# Side-chain replacements in a minibinder against an AraC-like protein

The target was an AraC-like DNA-binding protein from Sphingobacterium.

Target sequence: MNIIVSNMVCNRCIMVIEQILDSLDIKDYTVVMGQIKLSEDIPVDKMKNLTNKLHKVGFEVLEDKTEKTIASIKAAVVQYLDELANGEPLKMSSYITQHVYYDYSYLSYIFSKTANITIEKYFIELRVDKAKELLKYSSSDVSSIAHKLGFSSPQHFANQFKQYVGVTPSAFRKLHDVR

Starting binder sequence: QEERRRLRVYLAFFAVLQRQALEVLRRRGLDPDNPRHAAEVEQLSEQFDRRFEERLREERAAQ

Modelled complex:
């Protein structure tokens, strides 16, 4: 059972949610940014109590089917991007449909309609944003970053990065290191 | 029972700081649930964690 949680802003949020779960005698959980993962379903009364306690401290549980589906697609894209560094063999579309139990044409339709962006463009923008993070806060070279993010070559990475950011990866790093 | 009261006080304290953190993000046009904002939210999250720790130390020093 996966519970999608909004408004998680920091690692303290994870600890607070864990304390709430413990207070409700809910065991065998994993809390990550945006989600509570349970090994088994909990009774409706416990779910209502959990939702109320989360809401009181500023979190939200997304119960709208469409909003939950959009949030799950976004989470799957984030997870896919992270797994590319570990040699994830699936195409993004196949990865998403294994984690969000609808066919891809339906997911593509509702995502485009609701989020005003295609899943593919969302992935590209997310990958570029992760590239900026790695360029700012790590010593990894451009070639290593391209590999970690699943680009076919450093050239492909540099071209896409420049297209979306306006400067090359090397130039972007220089601007943030010269400060 | 005492544990439950301590947890309620702690959660009320957290709720105030959480609301303040969300307001800071809202004023900057940042959505904590949007992965495009992840780097900026993470940078601010370290500030939110430091503020929370500072407030806890102040509470303990006042006892």
């Amino acid at each position: 059972m996966n519970i999608i949680v909004s408004n998680m802003v920091c690692n303290r949020c994870i600890m607070v949610i864990e304390q709430i779960l413990d207070s409700l005698d809910i065991k065998d959980y994993t809390v990550v940014m945006g989600q509570i993962k349970l090994s088994e379903d909990i009774p409706v009364d416990k779910m209502k109590n959990l939702t109320n306690k989360l809401h009181k401290v500023g979190f939200e549980v997304l119960e709208d089917k469409t909003e939950k589906t959009i949030a799950s697609i976004k989470a799957a894209v984030v997870q896919y991007l992270d797994e590319l560094a570990n040699g994830e063999p699936l195409k993004m579309s196949s990865y998403i449909t294994q984690h969000v139990y609808y066919d891809y044409s339906y997911l593509s339709y509702i995502f485009s309609k609701t989020a005003n962006i295609t899943i593919e463009k969302y992935f590209i923008e997310l990958r570029v944003d992760k590239a900026k993070e790695l360029l700012k806060y790590s010593s990894s070279d451009v070639s290593s970053i391209a590999h970690k993010l699943g680009f076919s070559s450093p050239q492909h990475f540099a071209n896409q990065f420049k297209q979306y950011v306006g400067v090359t990866p090397s130039a972007f790093r220089k601007l943030h290191d010269v400060r | 029972q005492e544990e439950r009261r301590r947890l309620r006080v702690y959660l009320a304290f957290f709720a105030v700081l959480q609301r303040q953190a969300l307001e800071v993000l809202r004023r900057r046009g940042l959505d904590p649930d949007n992965p495009r904002h992840a780097a900026e939210v993470e940078q601010l999250s370290e500030q939110f964690d430091r503020r929370f720790e500072e407030r806890l130390r102040e509470e303990r020093a006042a006892q």

All structures and binding effects described here were predicted by computer, and none was measured at the bench.

## Variant 1: Q18D

Q18D, in the binder's first helix, ranked far lower than the starting design, which remained the template. Q18 had hydrogen-bonded to the backbone of target N7, whereas the aspartate variant could not be placed reliably on the target. Aspartate is shorter and negatively charged, so it may have been unable to reach or complement that backbone.

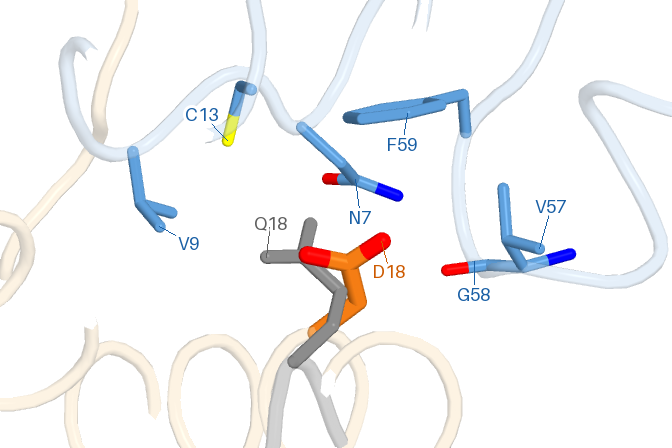
Q18D laid onto the earlier pose, with the old side chain in gray, the new one in orange and target residues including N7, V57 and F59 in blue. Here and below, any dashes link polar atoms that lie close in one sampled model; the text counts only contacts that most of the models share.

## Variant 2: Q18H

Q18H, at the same position, came out ahead in the prediction. Histidine kept the hydrogen bond to the backbone of target N7, added one to the backbone of V57, and rested against N7, G58 and F59. Elsewhere, binder D49 gained a hydrogen bond to the backbone of target R12. A flat ring with polar nitrogens probably suited this site because it could pack and hydrogen-bond at once. This variant became the template.

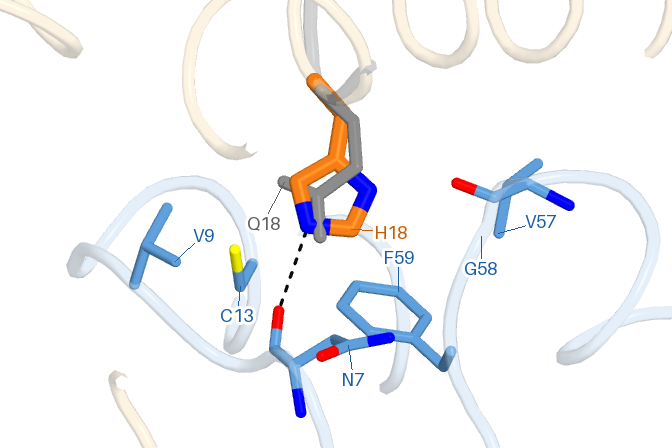
Q18H among target N7, V57, G58 and F59, with the old binder laid onto the new pose.

## Variant 3: R19F

The neighboring replacement R19F was predicted to be very harmful and was not kept. R19 had made no lasting contact with the target, yet with phenylalanine there the model found no convincing arrangement of the complex. The contacts did not explain so large an effect.

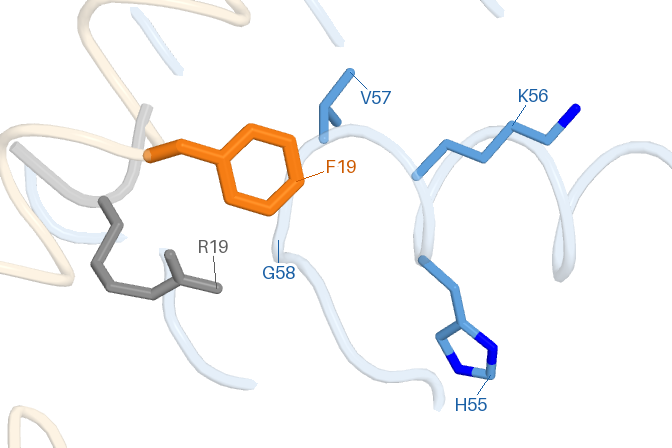
R19F beside target H55, K56, V57 and G58.

## Variant 4: R36Y

In the binder's second helix, R36Y was computed to be unfavorable. R36 had no consistent partner in the template, while tyrosine lay against target L81, L126, D129 and K130 and hydrogen-bonded to D82. Binder Y10, N34 and P35 also gained contacts. However, binder D33 let go of target S6 and N7, and binder F48 left target V9. The new patch may have formed at the expense of more valuable interactions, and the template kept R36.

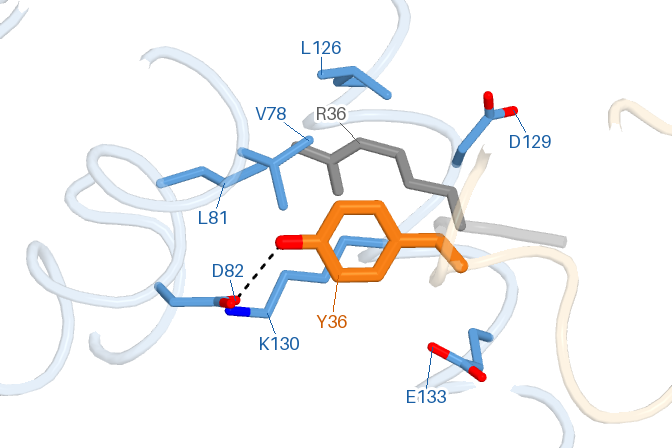
R36Y with target L81, D82, L126, D129 and K130, the old binder laid onto the new pose.

## Variant 5: N34W

N34W, in the loop between the binder's helices, came out far behind in the prediction and was dropped. The asparagine had not engaged the target steadily, and the variant had no dependable modelled position from which to read contacts. One possibility is that bulky tryptophan disturbed the loop, since asparagine readily adopts the backbone angles found in tight turns.

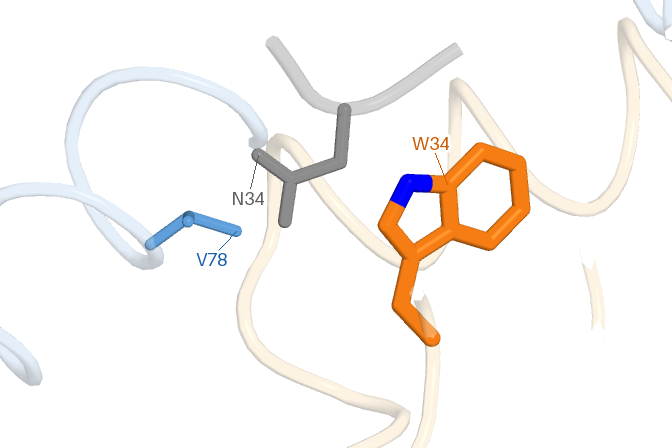
N34W near target V78, with the variant laid onto the earlier pose.

## Variant 6: D49N

D49N, in the second helix, ranked lower than the template. Aspartate had touched target C10 and hydrogen-bonded to the backbone of R12, while asparagine bonded to R12 without those particular contacts. Binder Y10, V41 and S45 gained interactions, but H18 stopped packing against target N7 and F48 against target V9. Because the two side chains are nearly the same size, the loss probably reflected the missing charge or altered hydrogen bonding. D49 stayed.

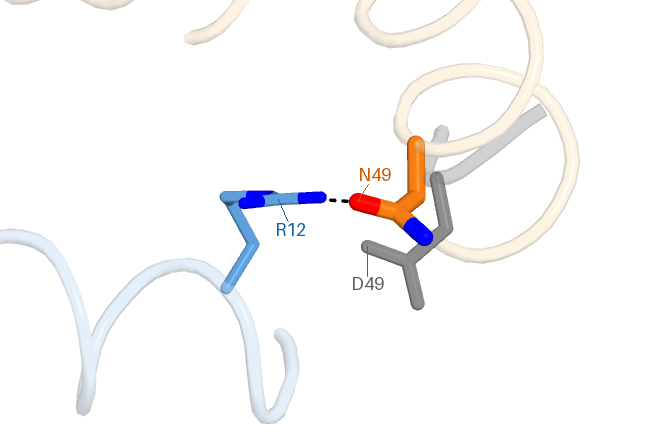
D49N beside target R12, with the old binder laid onto the new pose.

## Variant 7: R27M

R27M, late in the first helix, was predicted to be harmless, ranking about level with the template. Neither arginine nor methionine held a contact with the target, which fitted a position outside the interface. With nothing gained, the replacement was not carried forward.

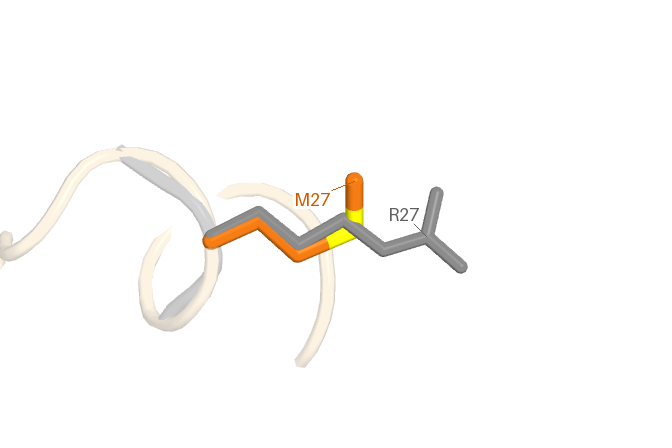
R27M with the old binder laid onto the new pose and no target residue near enough to draw.

## Variant 8: D49G

Removing a second-helix side chain with D49G was computed to be strongly unfavorable, so the template stood. Glycine only grazed target R12, giving up aspartate's hydrogen bond to that backbone and its contact with target C10. Binder F48 lost target V9, although binder Y10, V41 and S45 gained contacts as they had with D49N. Glycine probably fared worse than asparagine because it has no side chain to bond with and also tends to destabilize helices.

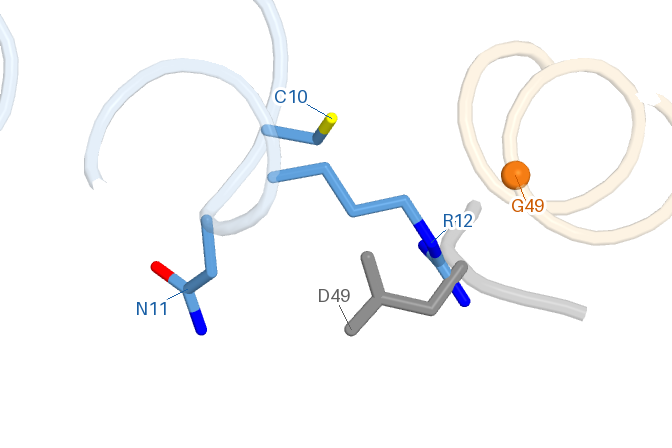
D49G facing target C10, N11 and R12.

## Variant 9: F48I

F48I, also in the second helix, came out behind in the prediction and was set aside. Phenylalanine had leaned on target V9, but isoleucine made no persistent contact. Both are hydrophobic, which suggested that the shorter, branched side chain lacked the necessary reach or shape.

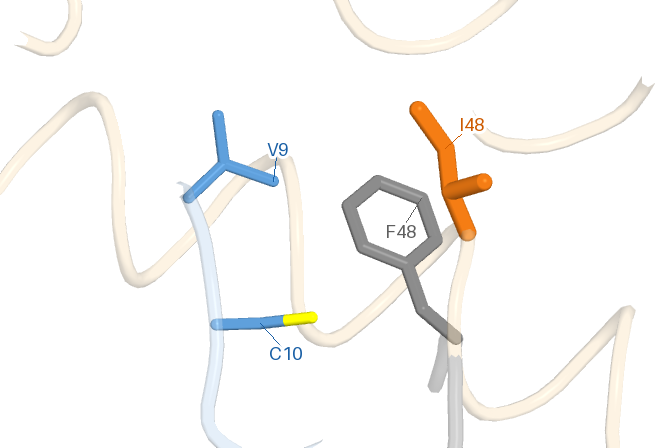
F48I near target V9 and C10.

## Variant 10: D33E

The loop replacement D33E ranked far lower. Glutamate still touched target S6 and formed a salt bridge with K65, but it lost aspartate's hydrogen bond to the backbone of target N7. Binder L11 also left target V57, and binder D49 lost its bond to the target R12 backbone, while binder S45 gained one to the target V9 backbone. The charge was unchanged, so the extra methylene group probably upset a close fit. D33 was retained.

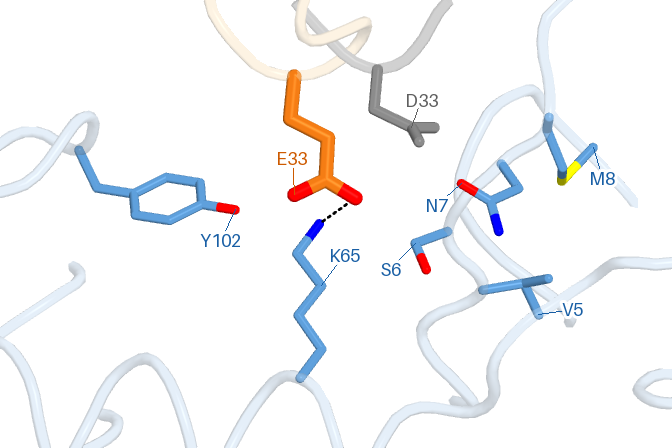
D33E with target residues including S6, N7 and K65.

## Variant 11: V41A

V41A, in the second helix, was predicted to be harmful and was not adopted. Valine had no regular target contact, and alanine merely brushed target V9. Binder Y10 gained target V16 and binder D33 hydrogen-bonded to target S6, but binder D49 lost its bond to the backbone of target R12. The effect may have been indirect, with valine helping to position the helix.

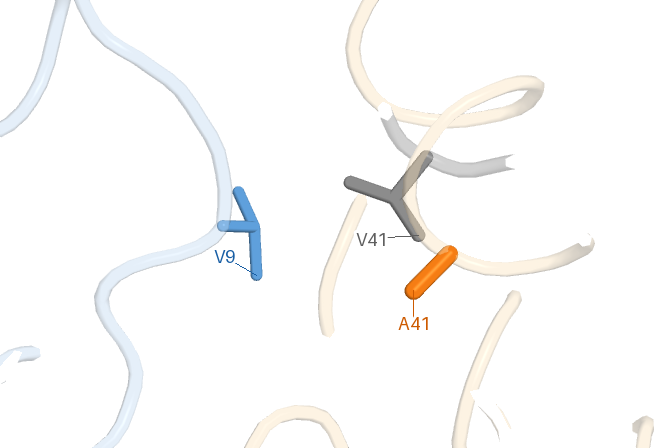
V41A near target V9.

## Variant 12: L7F

L7F, early in the first helix, was computed to be favorable. Leucine had scarcely reached target Q19 and S23, whereas phenylalanine settled against both and against I20. Binder Y10 also gained packing with target V16. The larger ring seemed to span a gap to this target helix and cover more of its nonpolar surface. The variant, carrying L7F+Q18H, became the template.

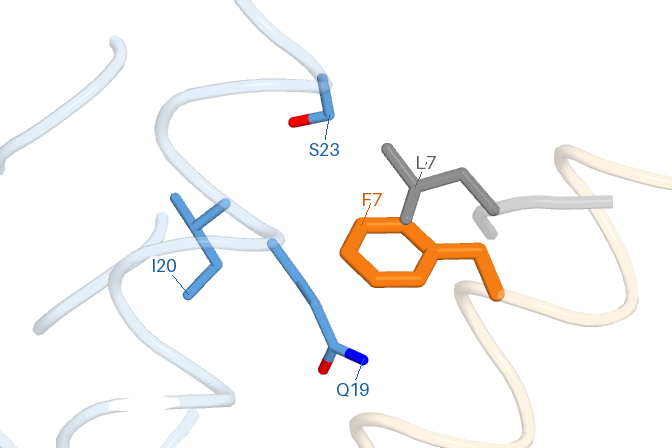
L7F beside target Q19, I20 and S23.

## Variant 13: D49N

Made on the new template, D49N came out far behind in the prediction. Here aspartate had packed against target C10 and N11 and hydrogen-bonded to the backbones of N11 and R12. Asparagine was left with hydrogen bonding to R12 alone. Binder S45 gained target V9, but binder Y10, L11 and L25 lost contacts with target R12, I20 and V9, respectively.

Target N11 and R12 began a helix, where exposed backbone NH groups commonly welcome a negative side chain. Such capping could explain why neither asparagine nor glycine matched D49, which stayed in the template.

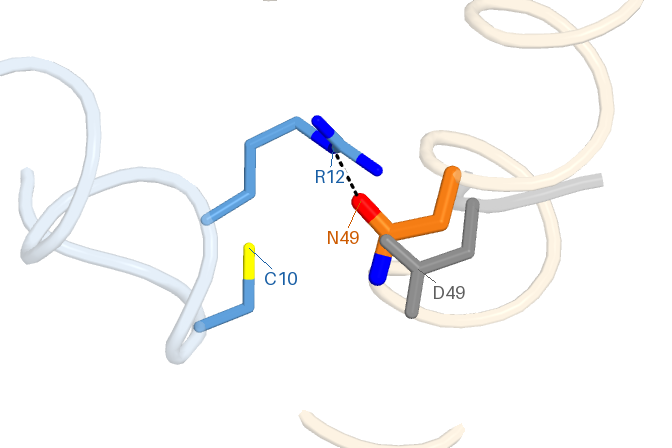
D49N with target C10 and R12, the old binder laid onto the new pose.

## Variant 14: F48M

F48M was predicted to be very harmful and was discarded. In this template the phenylalanine ring had covered target V9 and C10, while methionine reached only C10. Binder Y10 lost its hydrogen bond to target R12, and binder D49 its packing against target C10. A narrow, flexible chain apparently could not stand in for a broad, rigid ring.

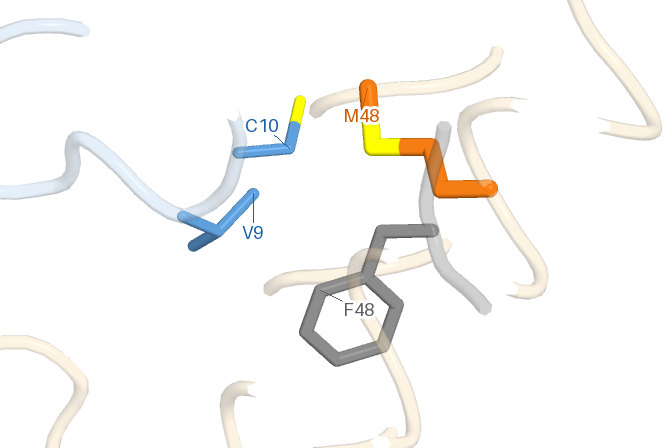
F48M beside target V9 and C10.

## Variant 15: F48W

The larger aromatic replacement F48W ranked lower than the template. Tryptophan kept target V9 but not C10, and binder Y10, L25 and D49 lost contacts with target R12, V9 and C10, respectively. Together with isoleucine and methionine, it suggested that this site depended on phenylalanine's particular shape more than on bulk or hydrophobicity. F48 remained.

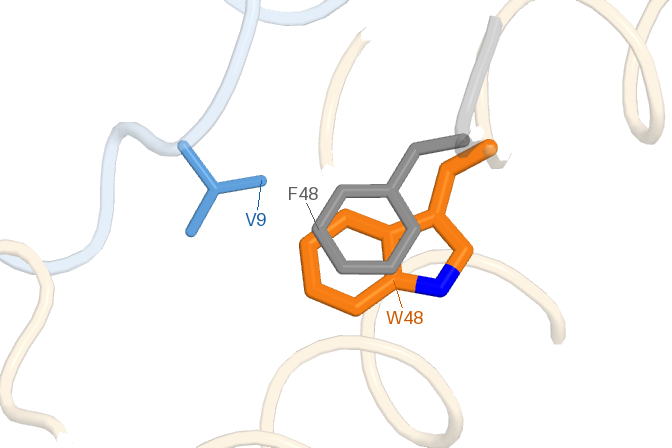
F48W next to target V9, with the old binder laid onto the new pose.

## Variant 16: A15G

In the middle of the first helix, A15G was computed to be unfavorable and was not kept. Alanine's methyl group had sat against target V57, which glycine hardly touched. Binder R19 gained a hydrogen bond to the target K56 backbone and binder D49 a salt bridge with target R12, but binder Y10 lost its bond to R12 and binder F48 left target V9 and C10. Both the missing methyl and a more flexible helix could have contributed.

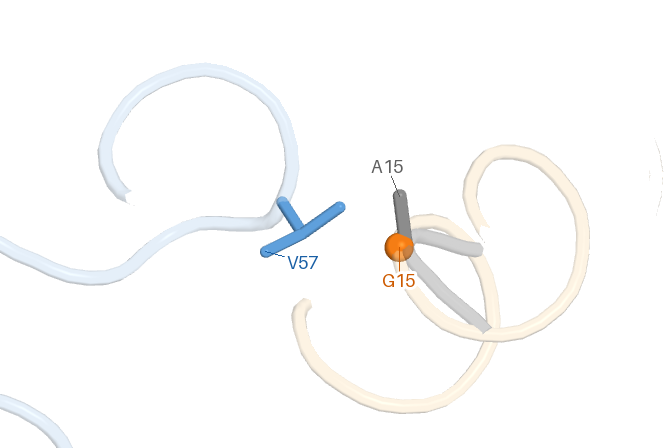
A15G opposite target V57, with the old binder laid onto the new pose.

## Variant 17: L25M

L25M, further along the first helix, came out behind in the prediction, leaving the template unchanged. Both side chains met target V9, so the direct contact did not explain the difference. Binder R19 gained bonds to the backbones of target H55 and K56, and binder V41 reached target V9, but binder Y10, F48 and D49 lost contacts with target R12, V9 and C10, respectively. Methionine may have rearranged the packing around target V9.

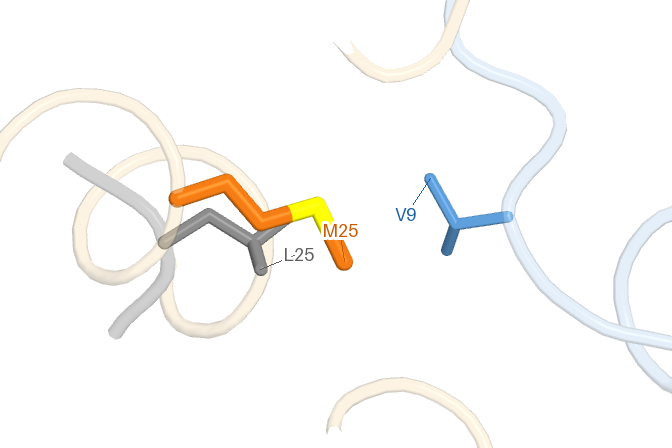
L25M beside target V9.

## The final design

The best design carried L7F+Q18H. It ranked far higher than the starting design, and its interface was predicted with confidence.

Final binder sequence: QEERRRFRVYLAFFAVLHRQALEVLRRRGLDPDNPRHAAEVEQLSEQFDRRFEERLREERAAQ

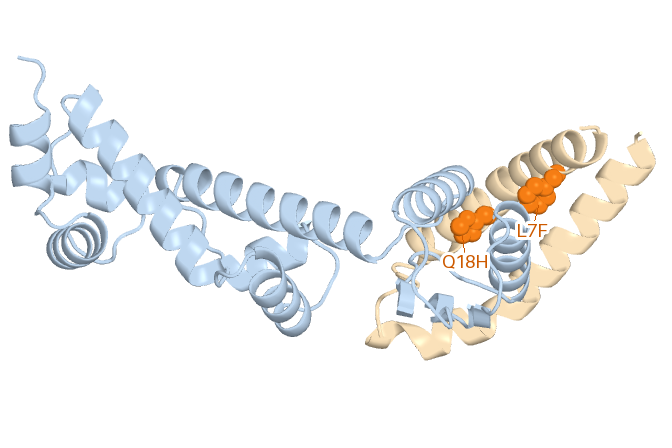
The whole final complex, with the target in pale blue, the binder in pale orange and the side chains of L7F+Q18H as orange spheres.

## What this target wants from a binder

The predictions favored a first helix with a largely hydrophobic face. Binder F7 covered target Q19, I20 and S23, while binder Y10, L11, F14 and A15 lined the surface around target V16, I20, V57 and F59. At binder position 18, histidine was preferred, combining ring packing with hydrogen bonds to the backbones of target N7 and V57.

Along the target stretch from S6 to R12, the predictions favored closely matched shape and charge. That meant a short aspartate at binder position 33 for the target N7 backbone, leucine at 25 and phenylalanine at 48 around target V9, and aspartate at 49 for the backbones of target N11 and R12. Binder F52 and E53 met target R12 through packing and a salt bridge, although they, like binder Y10, L11 and F14, were never varied.

The predictions argued against aspartate at binder position 18, glycine at 15 or 49, neutralizing D49, lengthening D33, and the other hydrophobic side chains tried at 25 and 48. They also disfavored trimming V41 or placing aromatic rings at 19, 34 or 36, so a binder residue without a steady target contact was not necessarily free to change.